# Mutating a minibinder against an LprI-domain protein

An aspartate sits among leucine, methionine and isoleucine side chains on a helical stretch of the target, a lysozyme inhibitor LprI N-terminal domain-containing protein from Neptuniibacter. A 63-residue minibinder faced this stretch with two helices.

Target sequence, possibly one domain of the protein: MRSAILTAALLLSTHANADKWDFMVCDAFTDSAEKRQCISKAKAKIHKERTQAELLKKSEERLAAEKQRHKSSTSSSVVYSKKCKDNFTCWVNEKSNMLEDMDAKIACSKAIQMHAKYQHKWSGMKYPRFYRPTSGMHPLTVGYGGDNIMFQNGFGVWQPHSYLCWYDYLQNSIISVSVIPGKGRH

Starting binder: MLTLEELEDIKALLKKAHRKAFKIKQSDPEKAETAKSIQRHLEKIYLMVHMEMDKVAAAEAAQ

Predicted starting complex, target first:
């Protein structure tokens, strides 16, 4: 079991019950136009939540497979760069001071904002802050996290969200993205 | 409208300028704050160039 590393997506197991509750609220409307609008919103919400849950599940499976592949690799030497050699902290500081880091941040920002059910907006700079990888990840992997994005909910209210995007500098691609409500959640 | 080739050339120059500012920041404490400010401005311009490249790519796809 080694890792309570996964954030608490623990309520997804009651999805069928949540669907039932979403439609049951619509019975409070007596006007047929209001009831139809309520049902339509409930259907859209359920569809988007299922899509997000599926993406989360796939990203968790990919992360677990990457962790297992890394764990089964017995390589004990990693060379990050000519200057930094095997010093990860040195390499992370190097990356944070280079514009190539911006390419990863831009890719991550596009992937993060795609998690919005409705509208999104960034506050301040349009990209994530720098974050360090956790142990057990591929050695050239960097996490980009922050909480400077707001998503609009189904009532038109803007809510801050925390995000974490794992980027692989060997493949120059995103491994996974996690987005959850609230500031400072990671 | 700038071409994608022109924008890629501008990106390459911005990367060079940013690396120079980083080296000054590392090596000269009296100049470090100015070099950091230059890096921040170059990063904003880099984002602008990337947004322009997105616009040009969208315009070419609509052709």

All structures, and every verdict on whether a mutation strengthened, weakened or preserved binding, came from computation rather than measurement. Each mutation was made in the best design so far and compared with it. Below, residues numbered 97 and above belong to the target, and lower numbers to the binder.

## 1. Tyrosine 46 to tryptophan

Predicted binding was weaker with tryptophan at position 46. On helix 2, Tyr46 had rested against the target's Leu99, Met102 and Asp103 and hydrogen-bonded to Asp103. The mutant could not be placed reliably on the target. Tryptophan is bulkier and lacks the hydroxyl, so it may have spoiled both the fit and the bond.

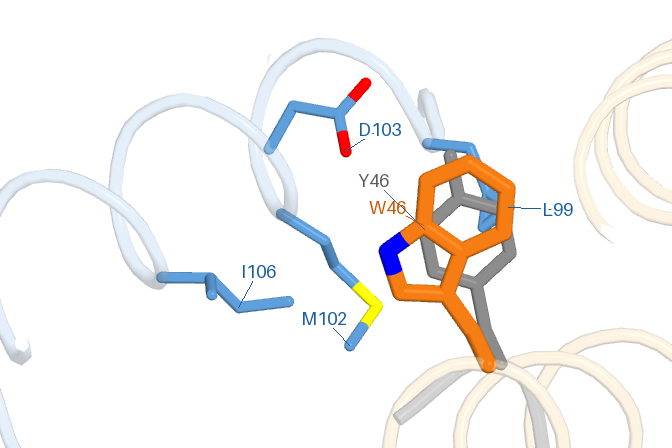
Tyrosine 46 to tryptophan beside Leu99, Met102, Asp103 and Ile106, with the old side chain gray, the new one orange and target residues blue. Dashes in these pictures mark polar contacts in a single prediction; the text follows the consensus of the predictions, so the two can differ.

## 2. Lysine 15 to leucine

Leucine at position 15 weakened predicted binding. Lys15, on helix 1, had lain against Leu99 and formed a salt bridge with Asp103. No dependable binding arrangement emerged for the mutant. Leucine keeps a hydrocarbon surface but cannot pair with an acid, which suggested that the charge mattered.

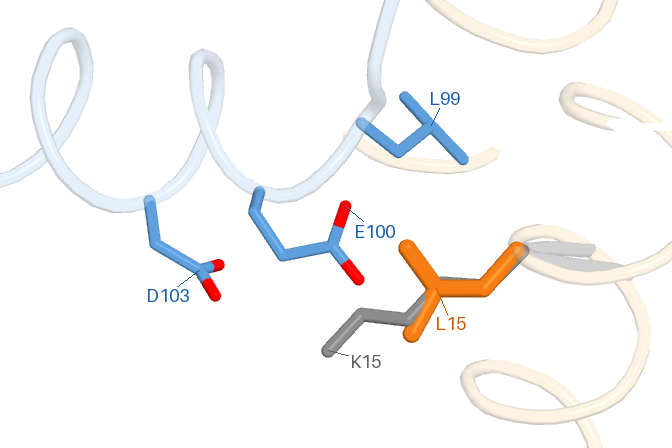
Lysine 15 to leucine, overlaid on the earlier pose, near the target's Leu99, Glu100 and Asp103.

## 3. Phenylalanine 22 to histidine

With histidine replacing Phe22 on helix 1, predicted binding was essentially unchanged. Both rings leaned on the target's Asn97, so a smaller, more polar ring apparently served as well. The binder's Lys25 lost its hydrogen bond to Asn97 at no evident cost. Phenylalanine was retained.

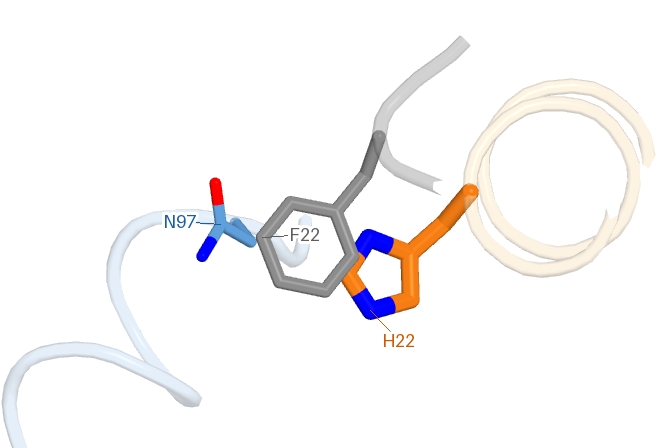
Phenylalanine 22 to histidine next to the target's Asn97.

## 4. Leucine 14 to tyrosine

Tyrosine at position 14 left predicted binding about the same. This helix 1 residue only grazed Leu99 before and after the mutation, and probably lay too near the edge of the interface for a larger ring to help. Leucine stayed.

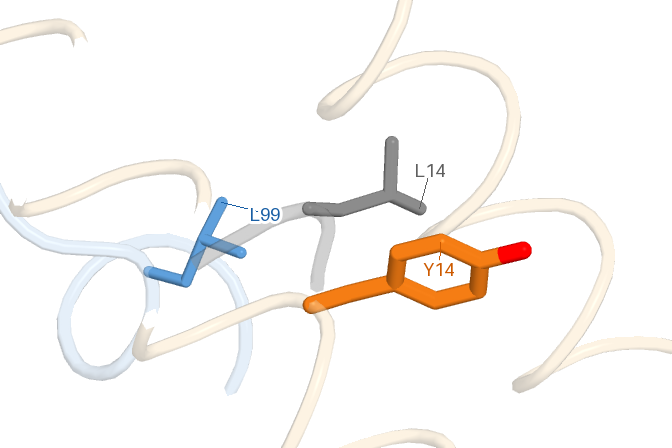
Leucine 14 to tyrosine near the target's Leu99.

## 5. Glutamine 39 to serine

Shortening Gln39 to serine made little difference to predicted binding. From helix 2, the glutamine had hydrogen-bonded to the backbone of Asn97, whereas serine made no lasting contact. Lys25 also let go of Asn97, while the binder's His50 gained a hydrogen bond to Asp103. Either the bonds to Asn97 were worth little or the new one offset them. The mutation was not kept.

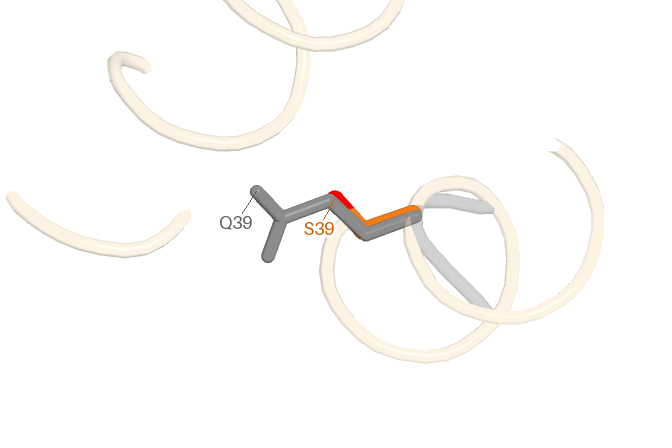
Glutamine 39 to serine, with the old binder overlaid on the new pose and no target residue close enough to draw.

## 6. Lysine 15 to arginine

Arginine at position 15 made predicted binding much stronger. Where lysine had paired with Asp103, arginine formed a salt bridge with Glu100 and lay along both Leu99 and Glu100. On helix 2, Leu47 came against Met102 and His50 hydrogen-bonded to Asp103, while the Lys25 bond to Asn97 disappeared.

Arginine keeps the charge that leucine lacked and spreads it over a longer side chain with a broad tip. That reach may have let both helices settle better. This became the best design so far.

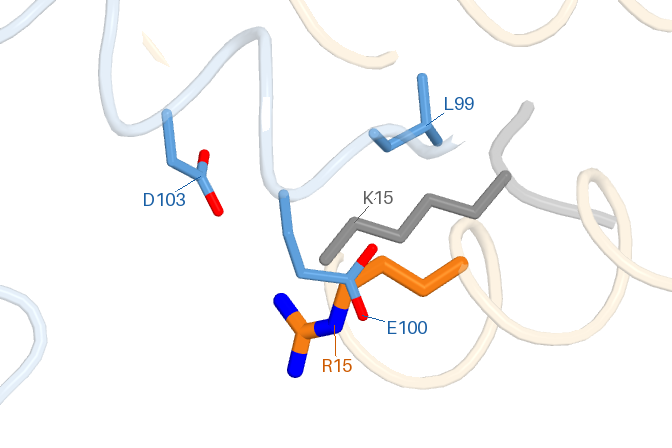
Lysine 15 to arginine among the target's Leu99, Glu100 and Asp103.

## 7. Histidine 18 to lysine

Predicted binding fell sharply when His18 became lysine. The histidine, on helix 1, had nestled against Met98 and Leu99, and the mutant had no trustworthy position on the target. A flexible, charged chain was probably a poor substitute for a flat ring against these nonpolar residues.

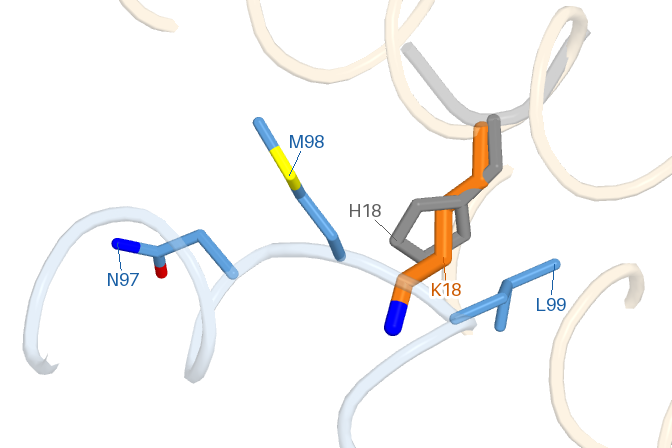
Histidine 18 to lysine, overlaid on the earlier pose, beside the target's Asn97, Met98 and Leu99.

## 8. Lysine 11 to isoleucine

Isoleucine at position 11 gave much weaker predicted binding. In the best design so far, Lys11 on helix 1 formed a salt bridge with Asp103, but isoleucine made no persistent contact. Arg15 also came away from Glu100, Arg19 lost its salt bridge to that residue, and Glu43 left Leu99.

A restored Lys25 bond to Asn97 and new packing of Tyr46 on Ile106 did not compensate. The lysine seemed to help hold its neighbours in place.

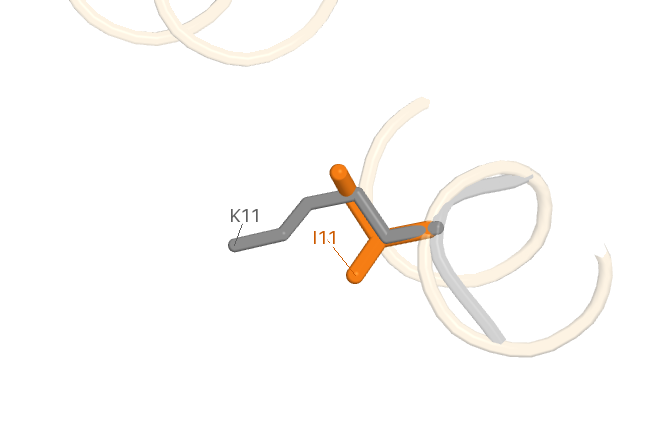
Lysine 11 to isoleucine, with the old binder overlaid on the new pose and no target residue within drawing range.

## 9. Lysine 11 to tyrosine

Changing Lys11 to tyrosine also left predicted binding much weaker. The salt bridge to Asp103 was no longer possible, and the mutant's placement was uncertain. Tyrosine can donate a hydrogen bond, but like isoleucine it is uncharged, pointing to a need for positive charge here.

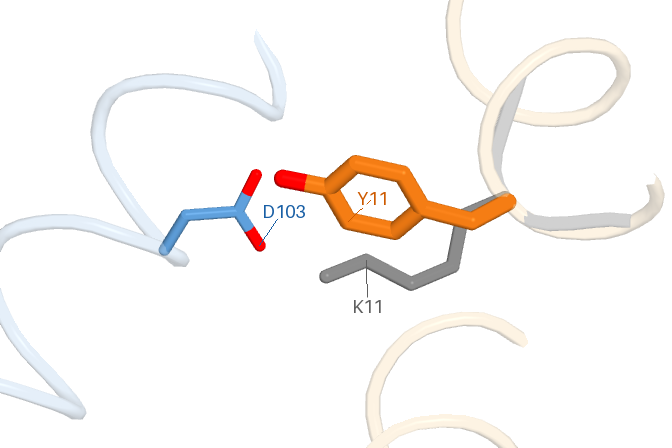
Lysine 11 to tyrosine, overlaid on the earlier pose, near the target's Asp103.

## 10. Arginine 15 to isoleucine

Replacing Arg15 with isoleucine greatly weakened predicted binding. Isoleucine still touched Leu99 and Glu100, but the salt bridge was gone and the binder shifted, with Leu47 now meeting Ile106. Together with the leucine result, this implied that nonpolar contact at position 15 could not replace a long, positively charged side chain.

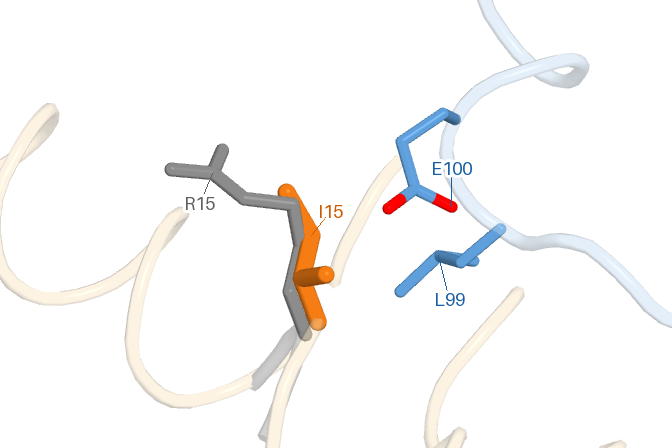
Arginine 15 to isoleucine, with the old binder overlaid on the new pose, beside the target's Leu99 and Glu100.

## 11. Leucine 47 to glutamine

Glutamine at position 47 yielded weaker predicted binding. Both side chains reached from helix 2 to Met102, so the contacts alone did not explain the loss. A polar amide may simply be a poorer neighbour for methionine than leucine is.

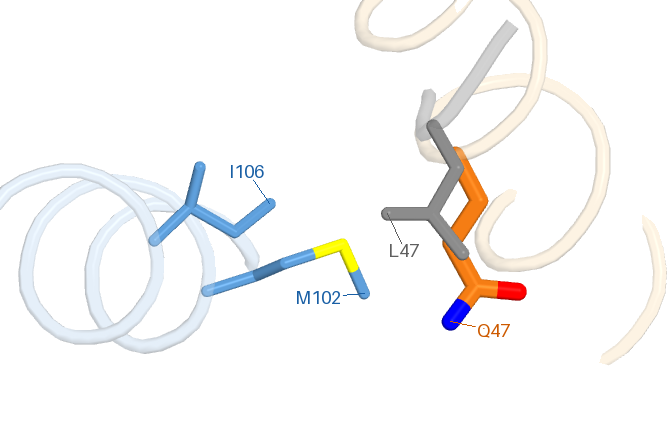
Leucine 47 to glutamine near the target's Met102 and Ile106.

## 12. Glutamine 39 to methionine

Predicted binding was stronger with methionine at position 39. By this stage Gln39 only brushed Asn97, and methionine did the same, so the contacts offered no explanation. Methionine is generally favorable in helices and might have steadied helix 2, though that remained a guess. The mutation joined Arg15 in the best design so far.

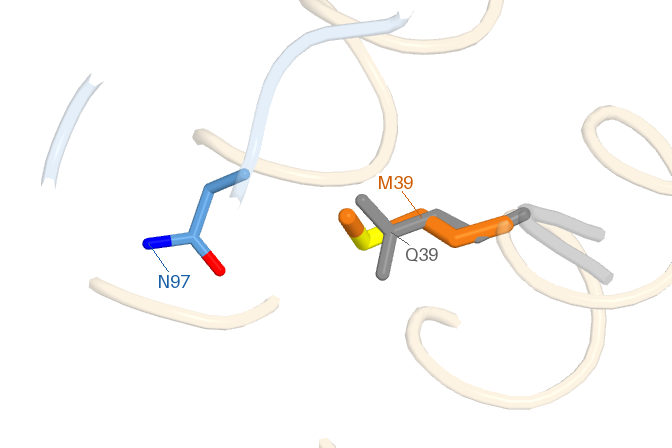
Glutamine 39 to methionine near the target's Asn97.

## 13. Aspartate 54 to glutamine

Turning Asp54 into glutamine made predicted binding much weaker. The aspartate, on helix 2, had formed a salt bridge with the target's Lys110, whereas neutral glutamine found no stable partner. His50 also lost its bond and packing with Asp103, and Tyr46 came off Met102. The charge pair appeared to anchor this end of the helix.

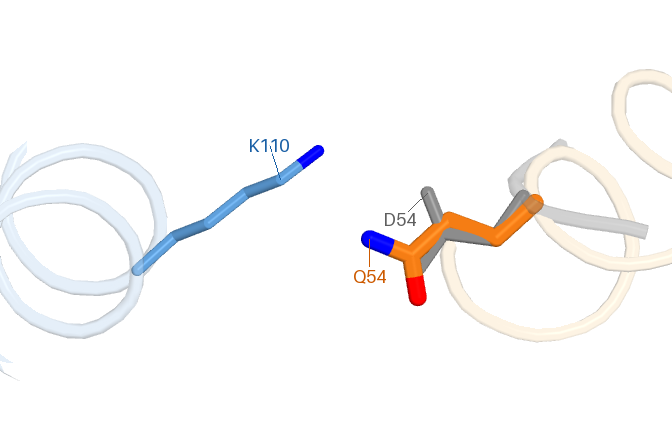
Aspartate 54 to glutamine opposite the target's Lys110.

## 14. Leucine 47 to tyrosine

With tyrosine at position 47, predicted binding weakened. Leucine had been only lightly in contact with Met102 and Ile106, while tyrosine pressed against Ile106 and reached the target's Tyr127. The added contact brought no benefit, perhaps because a large ring with a polar tip fitted this space poorly.

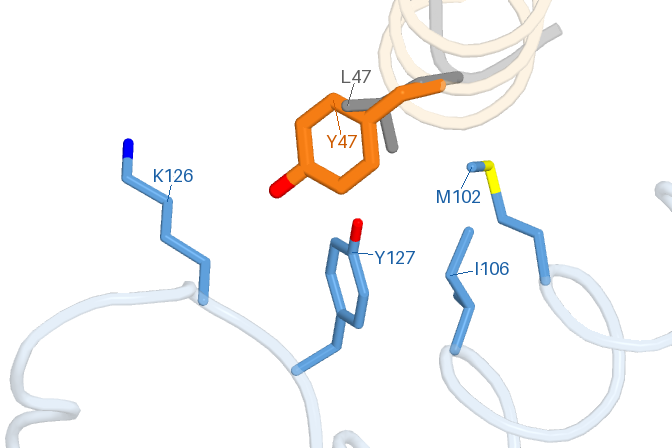
Leucine 47 to tyrosine among the target's Met102, Ile106, Lys126 and Tyr127.

## 15. Histidine 50 to asparagine

Asparagine in place of His50 gave weaker predicted binding. It preserved the hydrogen bond from helix 2 to Asp103 but lost the ring's packing against Asp103 and Ile106, and Tyr46 parted from Met102. Histidine therefore seemed to contribute through its shape as well as its bond.

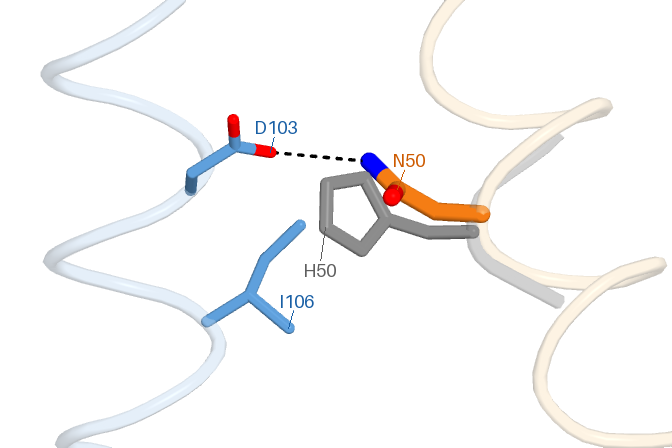
Histidine 50 to asparagine beside the target's Asp103 and Ile106.

## 16. Histidine 18 to isoleucine

Isoleucine at position 18 left predicted binding much weaker. Histidine had covered Met98 and Leu99, but the mutant could not be positioned with any certainty. Since both a charged chain and a branched nonpolar one fared badly, the flat shape or hydrogen-bonding ability of histidine probably mattered more than hydrophobicity alone.

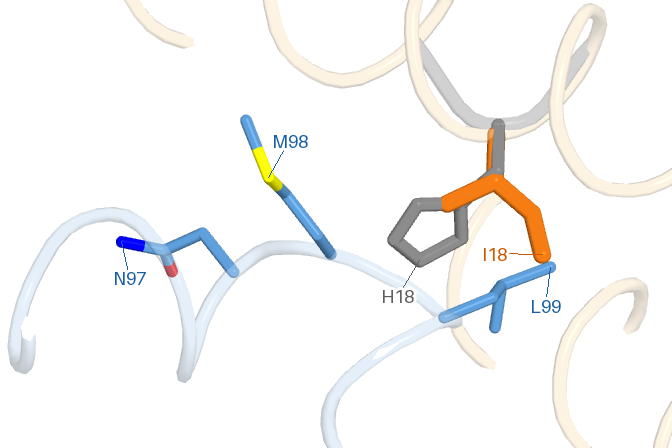
Histidine 18 to isoleucine, overlaid on the earlier pose, near the target's Asn97, Met98 and Leu99.

## 17. Leucine 47 to tryptophan

Predicted binding became much weaker when Leu47 was changed to tryptophan. Where leucine had skimmed Met102 and Ile106, tryptophan lay against both and against Lys126, while His50 lost its packing on Asp103. The large ring may have crowded its neighbours. With glutamine and tyrosine also unfavorable, this position seemed to prefer a moderately sized nonpolar residue.

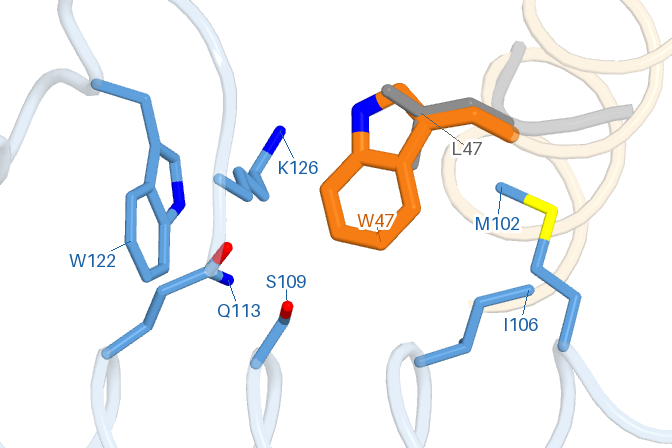
Leucine 47 to tryptophan, with the old binder overlaid on the new pose, among target residues including Met102, Ile106, Trp122 and Lys126.

## The final design

The best design overall was design 12, carrying lysine 15 to arginine and glutamine 39 to methionine. Its predicted binding was much stronger than that of the starting binder, and its interface was modelled with confidence.

Final binder: MLTLEELEDIKALLRKAHRKAFKIKQSDPEKAETAKSIMRHLEKIYLMVHMEMDKVAAAEAAQ

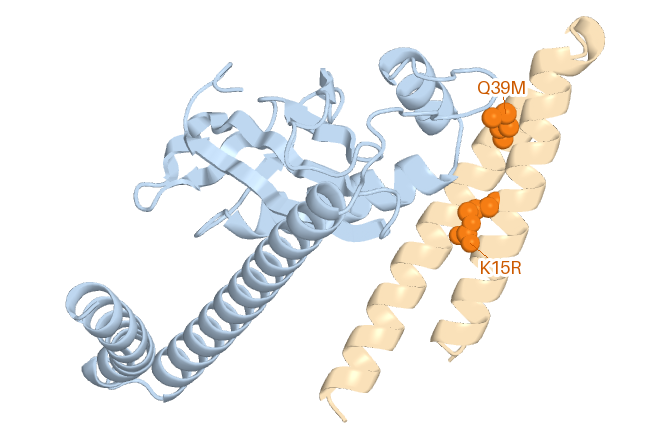
The final complex, with the target pale blue, the binder pale orange and the side chains that differ from the start as orange spheres.

## What the predictions favor for this target

The predictions favored complementary charges around a closely fitted nonpolar patch. On the binder's helix 1, that meant positive Lys11 facing the target's Asp103 and long, positive Arg15 lying along Leu99 and Glu100. In the final model, Arg19 supplied the salt bridge to Glu100. On helix 2, negative Asp54 paired with Lys110.

The patch favored particular rings: His18 against Met98 and Leu99, Tyr46 against Leu99, Met102 and Asp103, and His50 against Asp103 and Ile106. Tyr46 and His50 also hydrogen-bonded to Asp103. Glu43 rested on Leu99 and Met102 but, like Arg19, was never mutated. Leucine suited position 47, and methionine was preferred at 39 for reasons that stayed unclear. Positions 14 and 22 tolerated the substitutions tried.

The changes to avoid, by these predictions, were removing the charge at 11, 15 or 54, replacing the ring at 18 or 50 with a non-aromatic side chain, enlarging the ring at 46, and putting a polar or bulky aromatic residue at 47.